# Tuning a helical minibinder against a Nocardioides EVE domain protein

The starting design is a 64-residue minibinder with three helices, set against a loop-rich face of an EVE domain-containing protein from Nocardioides. Every structure and outcome described here comes from computational prediction, not from measurement.

Target sequence: MHAVLLTWNPGPDDDYVWSPETWEREVVDAIEANGPVATTWGVGRHVNGIDPGDTAFLYRQGPHGRGIVARGVIRSTPWTAPHWDPERSRRGAATRVVDLELVEAVPLAEAIEVTELEMATPEFPWRKVYSSGRRTPPSVTERLLHLWRLHHDDG

Starting binder: DEEERIMDLRILDQLLQLGKARGDPDFVRAYNEFMATTPEPTFDKFADFLSERHPQHMDYLRGY

Predicted structure:
């Protein structure tokens, strides 16, 4: 069994999908009040091996550091959409996306930070996850699920 | 996986075209160096190359 690692990689001037405030309100609090949050997420270069029902983890990267902030469930196979960057889509670039339900989330300050991920699963190259949709090996997946339970339930 | 290899090559070409459209000869030069020196190029190999040799260009890879 694998998990799908979905990357969130905000730039310094990008609006991000969410700000820290809108993440807490629109995802963290919304899950608590209303249940899973439906969205779509890019998987870009990953065209196989992602199926409905697969566990996903949202791995935020970029200038704010690296950490897992949410657990989700994949709700589609990859489907083709225009690239999210207007500069690229104007040139005809497309990407692949999946339907995603975010089922558990933490405030961004409470992410499972990359150093903790490396301690729990040292065999996985957390600092070299360059694209969204990478699958984790079964042994890494098992430890991530355990770590997420400890982190989310204890927090 | 053959389909993922084909997608990687397509994405690499899109990155080259983006560098040209931006008028960024330093990126285009880095891209050409990578392609000339790397057998069986992939997205992850290009990402490694940029991170080690040309880290200023890592922003090109955002969105994948």
């Amino acid at each position: 069994m694998h998990a799908v690692l979905l990357t969130w990689n905000p730039g310094p001037d990008d609006d991000y999908v969410w700000s820290p405030e809108t993440w807490e309100r629109e995802v963290v609090d919304a899950i608590e009040a209303n249940g899973p949050v439906a969205t779509t997420w890019g998987v870009g270069r990953h065209v196989n091996g992602i199926d409905p029902g697969d566990t996903a983890f949202l791995y935020r990267q970029g200038p704010h550091g690296r950490g897992i902030v949410a657990r989700g469930v994949i709700r589609s196979t990859p489907w083709t959409a225009p690239h999210w960057d207007p500069e690229r889509s104007r040139r005809g670039a497309a990407t692949r996306v999946v339907d995603l339900e975010l089922v558990e989330a933490v405030p961004l300050a409470e992410a499972i930070e990359v150093t903790e991920l490396e301690m729990a699963t040292p065999e996985f190259p957390w600092r070299k996850v360059y694209s969204s949709g990478r699958r984790t090996p079964p042994s890494v997946t098992e430890r991530l699920l355990h770590l997420w339970r400890l982190h989310h339930d204890d927090g | 996986d053959e389909e993922e290899r084909i997608m990687d090559l397509r994405i690499l070409d899109q990155l080259l075209q983006l560098g040209k459209a931006r008028g960024d000869p330093d990126f285009v030069r880095a891209y050409n160096e990578f392609m000339a020196t790397t057998p069986e190029p992939t997205f992850d190999k290009f990402a490694d190359f940029l991170s080690e040799r040309h880290p200023q260009h890592m922003d090109y890879l955002r969105g994948y």

The binder's first helix runs from the target's Asn48, Val47 and Arg45 toward its Glu87, Arg88 and Arg91. The third helix rests on target Tyr130, and the tail reaches target Asn9, His83 and Ser132. Substitutions are always in the binder, and each variant is built on, and compared with, the best design so far.

## 1. D8W+A47Y

Q: Binder Asp8 forms a salt bridge with target Arg45, and binder Ala47 packs against target Tyr130. What's the verdict on D8W+A47Y?

A: Unfavourable, with weaker predicted binding. The variant has no reliable docked arrangement. Tryptophan cannot pair with a positive charge as aspartate does, and tyrosine may crowd a spot that suits a small residue.

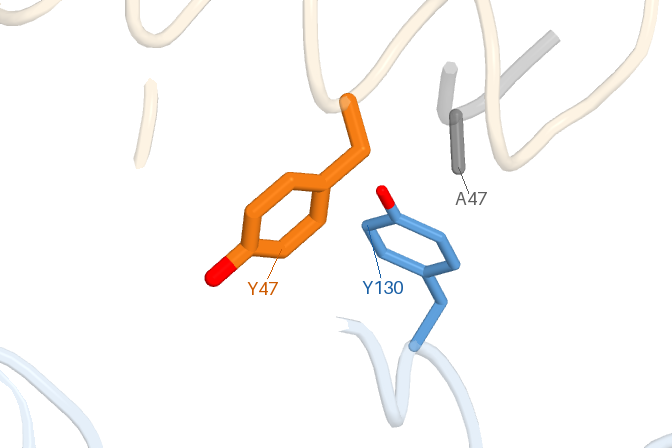
A47Y beside target Tyr130, with the old side chain in gray, the new one in orange and the target in blue. Each close-up shows one of several predicted models, with close polar atoms joined by dashes; the description keeps to bonds found in a majority of the models.

## 2. Q14D+A47G

Q: Binder Gln14 lies against target Ala93, and binder Ala47 against target Tyr130. True or false: Q14D+A47G changes binding very little.

A: False; predicted binding improves, and both substitutions are kept. Asp14 only grazes target Arg91, and Gly47 hardly meets target Tyr130, which gains a hydrogen bond from binder Ser51. Removing the methyl group may let the helix settle, or an acid may suit the nearby arginines.

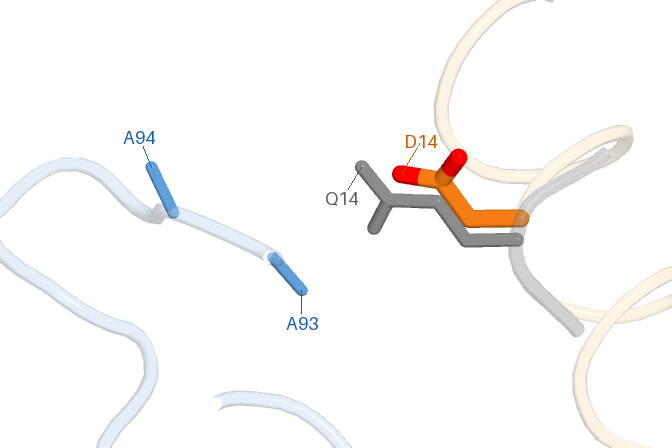
Q14D near target Ala93 and Ala94.

## 3. D8N+D44A

Q: Binder Asp8 and Asp44 each form a salt bridge with target Arg45. Evaluate D8N+D44A: better binder, worse binder, or equivalent?

A: A much worse binder in the prediction, with no dependable pose. Asparagine keeps aspartate's shape without its charge, and alanine keeps neither. Stripping negative charge from around the arginine is the likely cause.

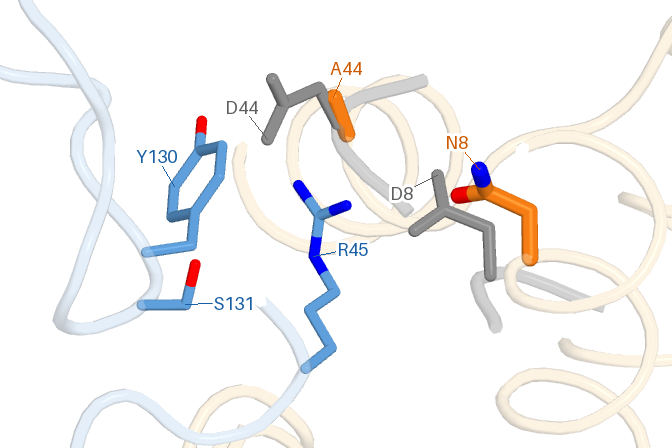
D44A and D8N with target Arg45, Tyr130 and Ser131.

## 4. E4Q+M7L+D8A

Q: Binder Glu4 brushes target Val47 and Asn48, Met7 packs on target Arg45 and Val47, and Asp8 pairs with that arginine. What's the likely effect of E4Q+M7L+D8A?

A: Likely a loss in predicted binding, and again the placement is uncertain. Every variant lacking Asp8 has shared this problem, which suggests its charge matters, although it is never changed alone.

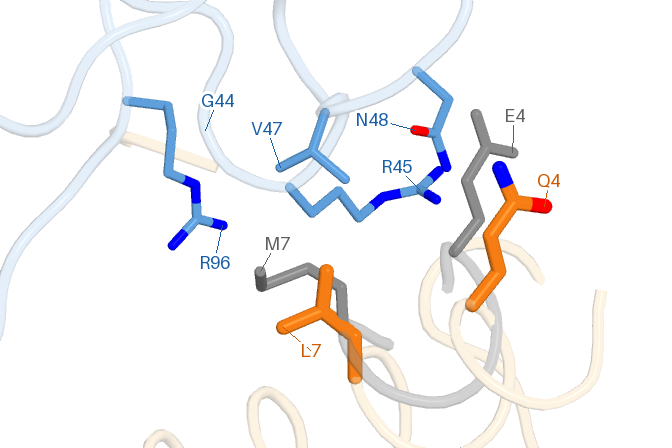
M7L and E4Q near target Arg45, Val47, Asn48 and Arg96.

## 5. E3D+M7E

Q: Binder Glu3 rests on target Val47, and binder Met7 on target Arg45 and Val47. What's the verdict on E3D+M7E?

A: Favourable: modelled binding improves, and this becomes the best design so far. Asp3 makes only light contact. Glu7 preserves methionine's packing and adds a salt bridge to target Arg96. A long side chain with an acidic tip plausibly suits this patch, though E3D may contribute too.

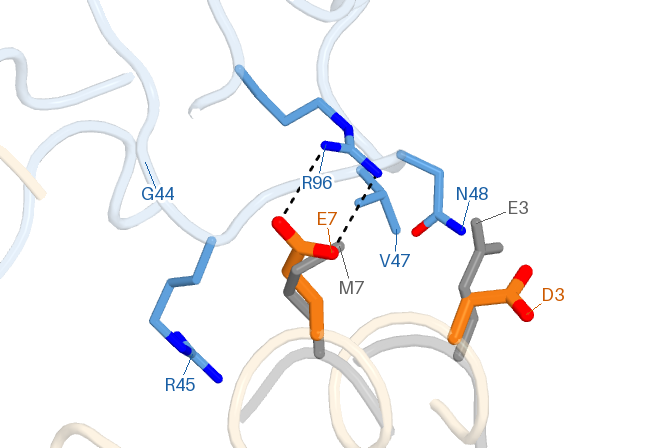
M7E and E3D with target Arg45, Val47, Asn48 and Arg96.

## 6. I11L+Q17F+N32Q

Q: Binder Ile11 packs against target Arg45, while binder Gln17 and Asn32 have no lasting contact. True or false: I11L+Q17F+N32Q leaves binding about the same.

A: False; predicted binding deteriorates. Leu11 keeps the arginine contact, and Gln32 stays off the interface. Phe17 reaches target Arg91 while binder Ala21 loses it, so the ring may just trade one contact for another. Binder Arg62 also loses its salt bridge to target Asp14.

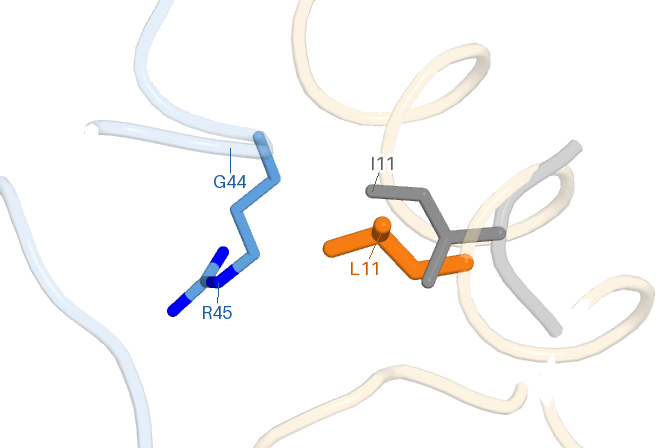
I11L beside target Gly44 and Arg45.

## 7. Q17F+T42S

Q: Neither Gln17 nor Thr42 of the binder consistently touches the target. Evaluate Q17F+T42S: better, worse, or equivalent?

A: Worse, according to the prediction. Neither new residue finds a steady partner. Binder Ala21 again leaves target Arg91, and the backbone of binder Gly63 loses its hydrogen bond to target His83. Any effect appears to be indirect.

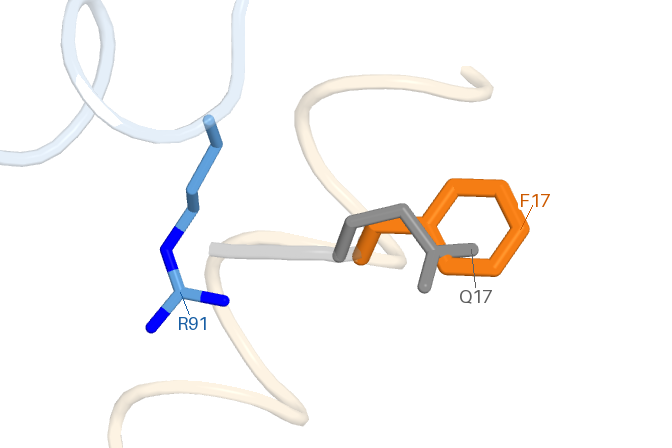
Q17F near target Arg91.

## 8. I11L+Q17F

Q: Binder Ile11 sits on target Arg45, and binder Gln17 has no regular partner. What's the likely effect of I11L+Q17F, with Asn32 left alone?

A: Likely a loss in computed binding, so N32Q is not needed for the decline in variant 6. Leu11 packs on target Arg45, and Phe17 again takes Ala21's place on target Arg91. Binder Phe43 also comes off target Arg45. In this pose, the added ring seems to offer no net benefit.

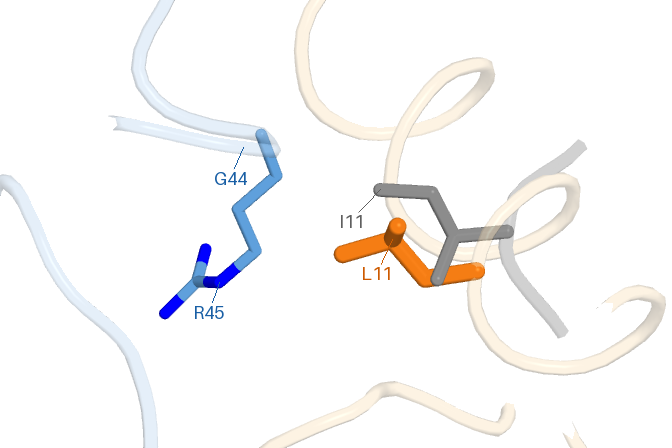
I11L with target Gly44 and Arg45.

## 9. R22G+D48E

Q: Binder Arg22 pairs with target Glu87, close to the like charge of target Arg88. Binder Asp48 packs against and hydrogen-bonds to target Tyr130. What's the verdict on R22G+D48E?

A: Unfavourable, with weaker binding expected. Glu48 keeps the hydrogen bond and reaches target Lys128 for a salt bridge. But Gly22 contacts nothing, and binder Leu18 also leaves target Glu87. Those losses, with glycine's tendency to loosen helices, may outweigh the gain.

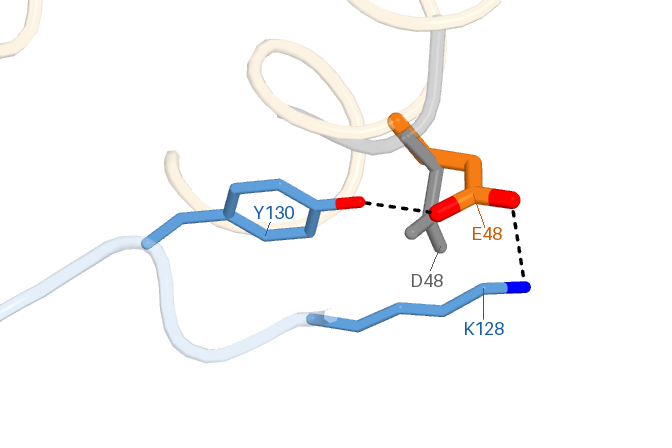
D48E with target Lys128 and Tyr130.

## 10. E4I+G63V

Q: Binder Glu4 now hydrogen-bonds to target His46 and pairs with target Arg135. The backbone of binder Gly63 bonds to target His83. True or false: E4I+G63V makes little difference.

A: False; modelled binding weakens. Ile4 merely skims target Arg45, and Val63 skims target Tyr16 and Trp84. Polar bonds give way to marginal hydrophobic contact, and branched valine may restrict a backbone that needs glycine's freedom.

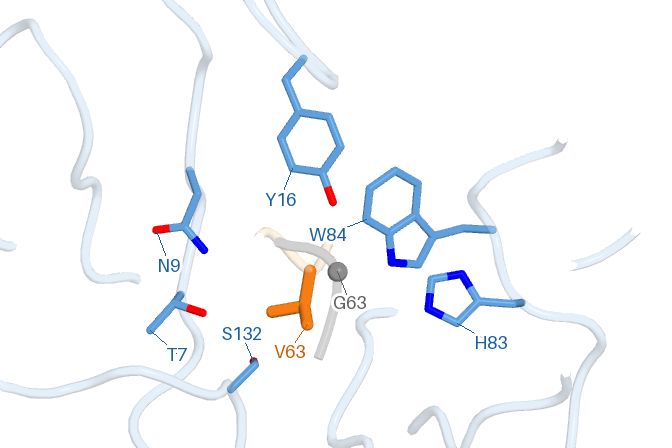
G63V among target Tyr16, His83, Trp84 and Ser132.

## 11. E4A+D14M

Q: Binder Glu4 engages target His46 and Arg135, and binder Asp14 now rests on target Ala93. Evaluate E4A+D14M: better, worse, or equivalent?

A: Predicted to be far worse. Ala4 loses touch with the target, while Met14 keeps the packing on target Ala93. Both substitutions remove an acid facing an arginine-rich surface, which probably explains the drop, though their shares cannot be separated.

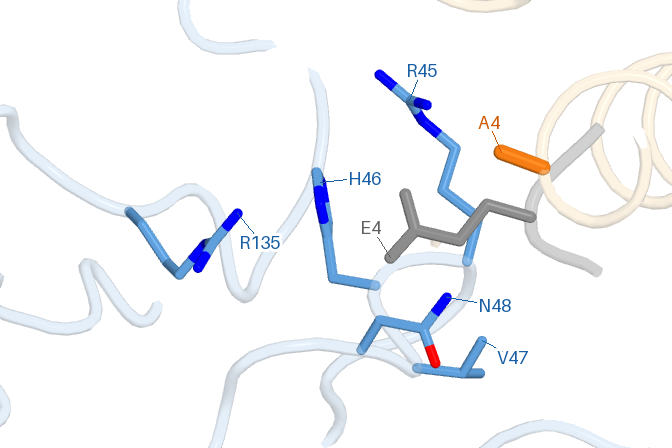
E4A near target Arg45, His46, Asn48 and Arg135.

## 12. G47A+Y60W

Q: Binder Gly47 scarcely meets target Tyr130, and the backbone of binder Tyr60 bonds to target Arg88. What's the likely effect of G47A+Y60W?

A: Likely a loss in predicted binding. Ala47 regains its packing and Trp60 keeps the backbone bond, but the binder's Ala21 and Gly63 lose their target contacts. Together with variants 1 and 2, this hints that smaller is better at position 47, although a second substitution is always present.

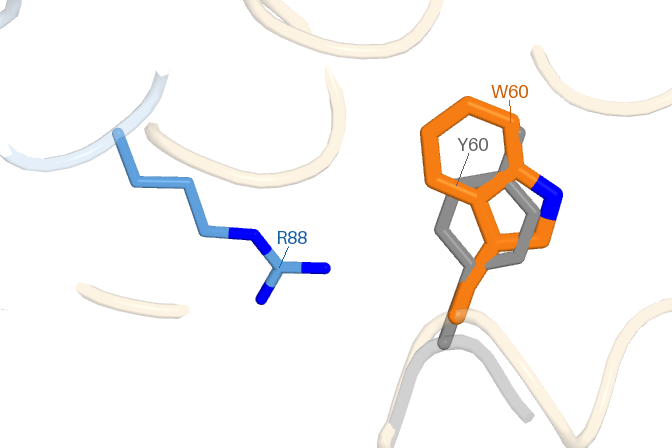
Y60W beside target Arg88.

## 13. Q17W+Y64L

Q: Binder Gln17 has no steady contact. Binder Tyr64 packs on target His83 and shares a backbone hydrogen bond with target Ser132. What's the verdict on Q17W+Y64L?

A: Unfavourable: computed binding weakens. Trp17 lies against target Glu87 and Arg91, while binder Ala21 again loses that arginine. Leu64 retains the backbone bond but not the histidine packing, so losing the terminal aromatic ring may be part of the cost.

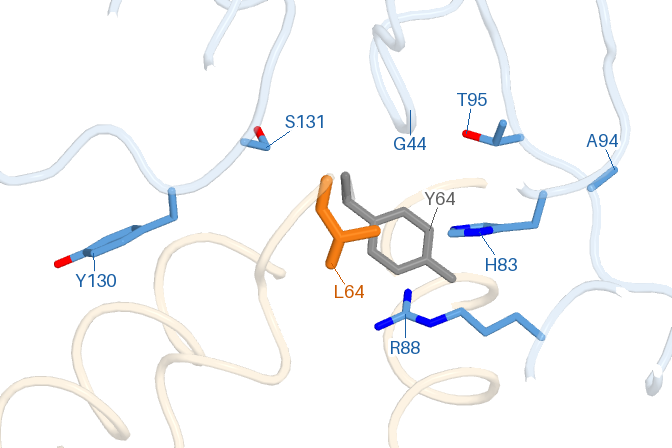
Y64L near target His83, Arg88, Tyr130 and Ser131.

## 14. Q17F+F43L+R62P

Q: Binder Gln17 is still unengaged, and binder Phe43 packs on target Arg45, Tyr130 and Ser131. Binder Arg62 bonds to the backbone of target Asn9 and pairs with target Asp14. True or false: Q17F+F43L+R62P changes binding very little.

A: False; predicted binding improves, and all three substitutions are carried forward. The binder shifts on the target. Phe17 now packs on target Arg88, which also pairs with binder Asp13. Leu43 lightly touches target Tyr130 and Ser131, and Pro62 grazes target Thr7 and Tyr130.

Since Q17F appears in earlier, less favoured variants, its value may depend on the pose. A smaller residue at 43 and a stiffer tail might allow that pose, but no single substitution can be credited.

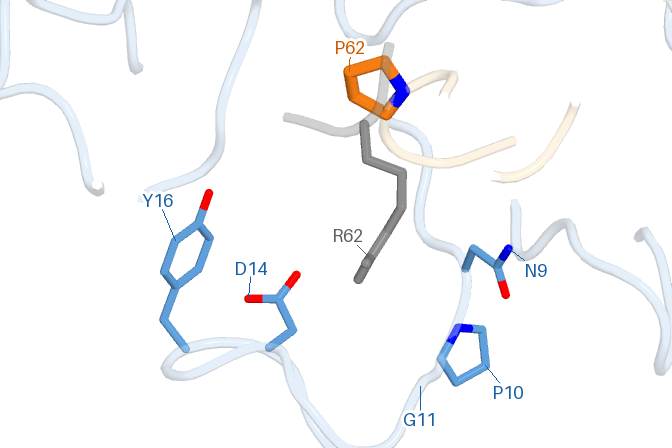
R62P near target Asn9, Gly11, Asp14 and Tyr16.

## 15. D48T+P62A

Q: Binder Asp48 hydrogen-bonds to target Tyr130, and binder Pro62 brushes target Thr7 and Tyr130. Evaluate D48T+P62A: better, worse, or equivalent?

A: Far worse in the model, with no trustworthy placement. Threonine removes the acid beside the tyrosine, and alanine relaxes proline's constraint on the backbone. Either could undermine the shifted pose.

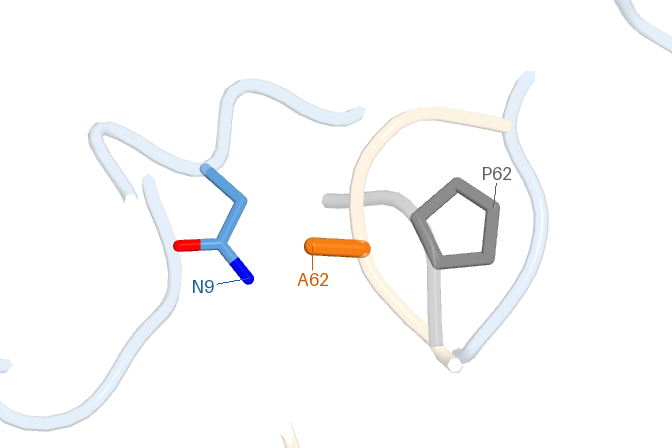
P62A near target Asn9.

## 16. I11L+H57F

Q: Binder Ile11 now packs on target Gly44 and Arg45, and binder His57 makes no persistent contact. What's the likely effect of I11L+H57F?

A: Likely a gain in predicted binding, and both substitutions stay. Leu11 touches the same residues and Phe57 stays off the target, so the contacts do not explain it. Leucine generally favours helices, but I11L also appears in the unfavourable variants 6 and 8, so any benefit would depend on context.

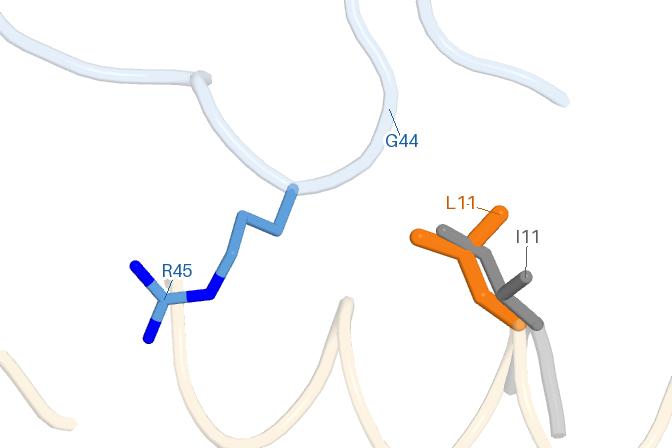
I11L against target Gly44 and Arg45.

## 17. D14Q+P25D+P62R

Q: Binder Asp14 now forms a salt bridge with target Arg88, and binder Pro25 is off the interface. Binder Pro62 skims target Thr7, Tyr16, Tyr130 and Ser131. What's the verdict on D14Q+P25D+P62R?

A: Strongly unfavourable, with much weaker predicted binding. The binder moves and recovers earlier contacts: Gln14 rests on target Ala93, and Arg62 engages target Asn9 and Asp14. Asp25 has no partner. Binder Phe17 leaves target Arg88, and binder Asp48 loses a salt bridge to target Lys128. The acid at 14 and the proline at 62 may help hold the more favourable pose.

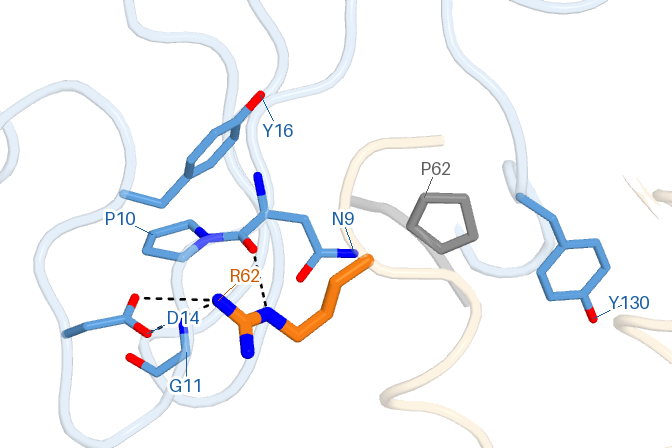
P62R with target Asn9, Gly11, Asp14 and Tyr130.

## The resulting design

Variant 16 is the best overall, with a confidently modelled interface and far better predicted binding than the start. It carries E3D+M7E+I11L+Q14D+Q17F+F43L+A47G+H57F+R62P.

Final binder: DEDERIEDLRLLDDLLFLGKARGDPDFVRAYNEFMATTPEPTLDKFGDFLSERHPQFMDYLPGY

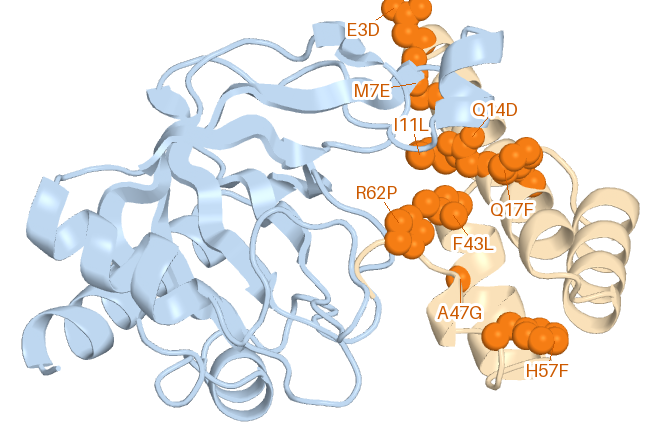
The whole final complex, with the target in pale blue, the binder in pale orange and side chains that differ from the start as orange spheres.

## What this target wants

The predictions favour an acidic first helix facing the target's arginines. Binder Glu4 and Asp8 pair with target Arg45, Glu7 with target Arg96, and Asp14 with target Arg88. Hydrophobic side chains complete that face, with Leu11 on target Gly44 and Arg45 and, in the shifted pose, Phe17 on target Arg88.

The other anchor is target Tyr130. Binder Asp48 hydrogen-bonds to it while pairing with target Lys128, and binder Met58, Leu61 and Tyr64 pack against it. The favoured designs have glycine at binder position 47 and end in Pro62, Gly63 and Tyr64, the last two making backbone hydrogen bonds to the target.

The predictions argue against neutralising the binder's acids at 4, 8, 14 and 48, adding bulk at 47 or 63, or replacing Pro62 once the pose has shifted. Because substitutions are always tried in groups, each of these preferences remains an inference.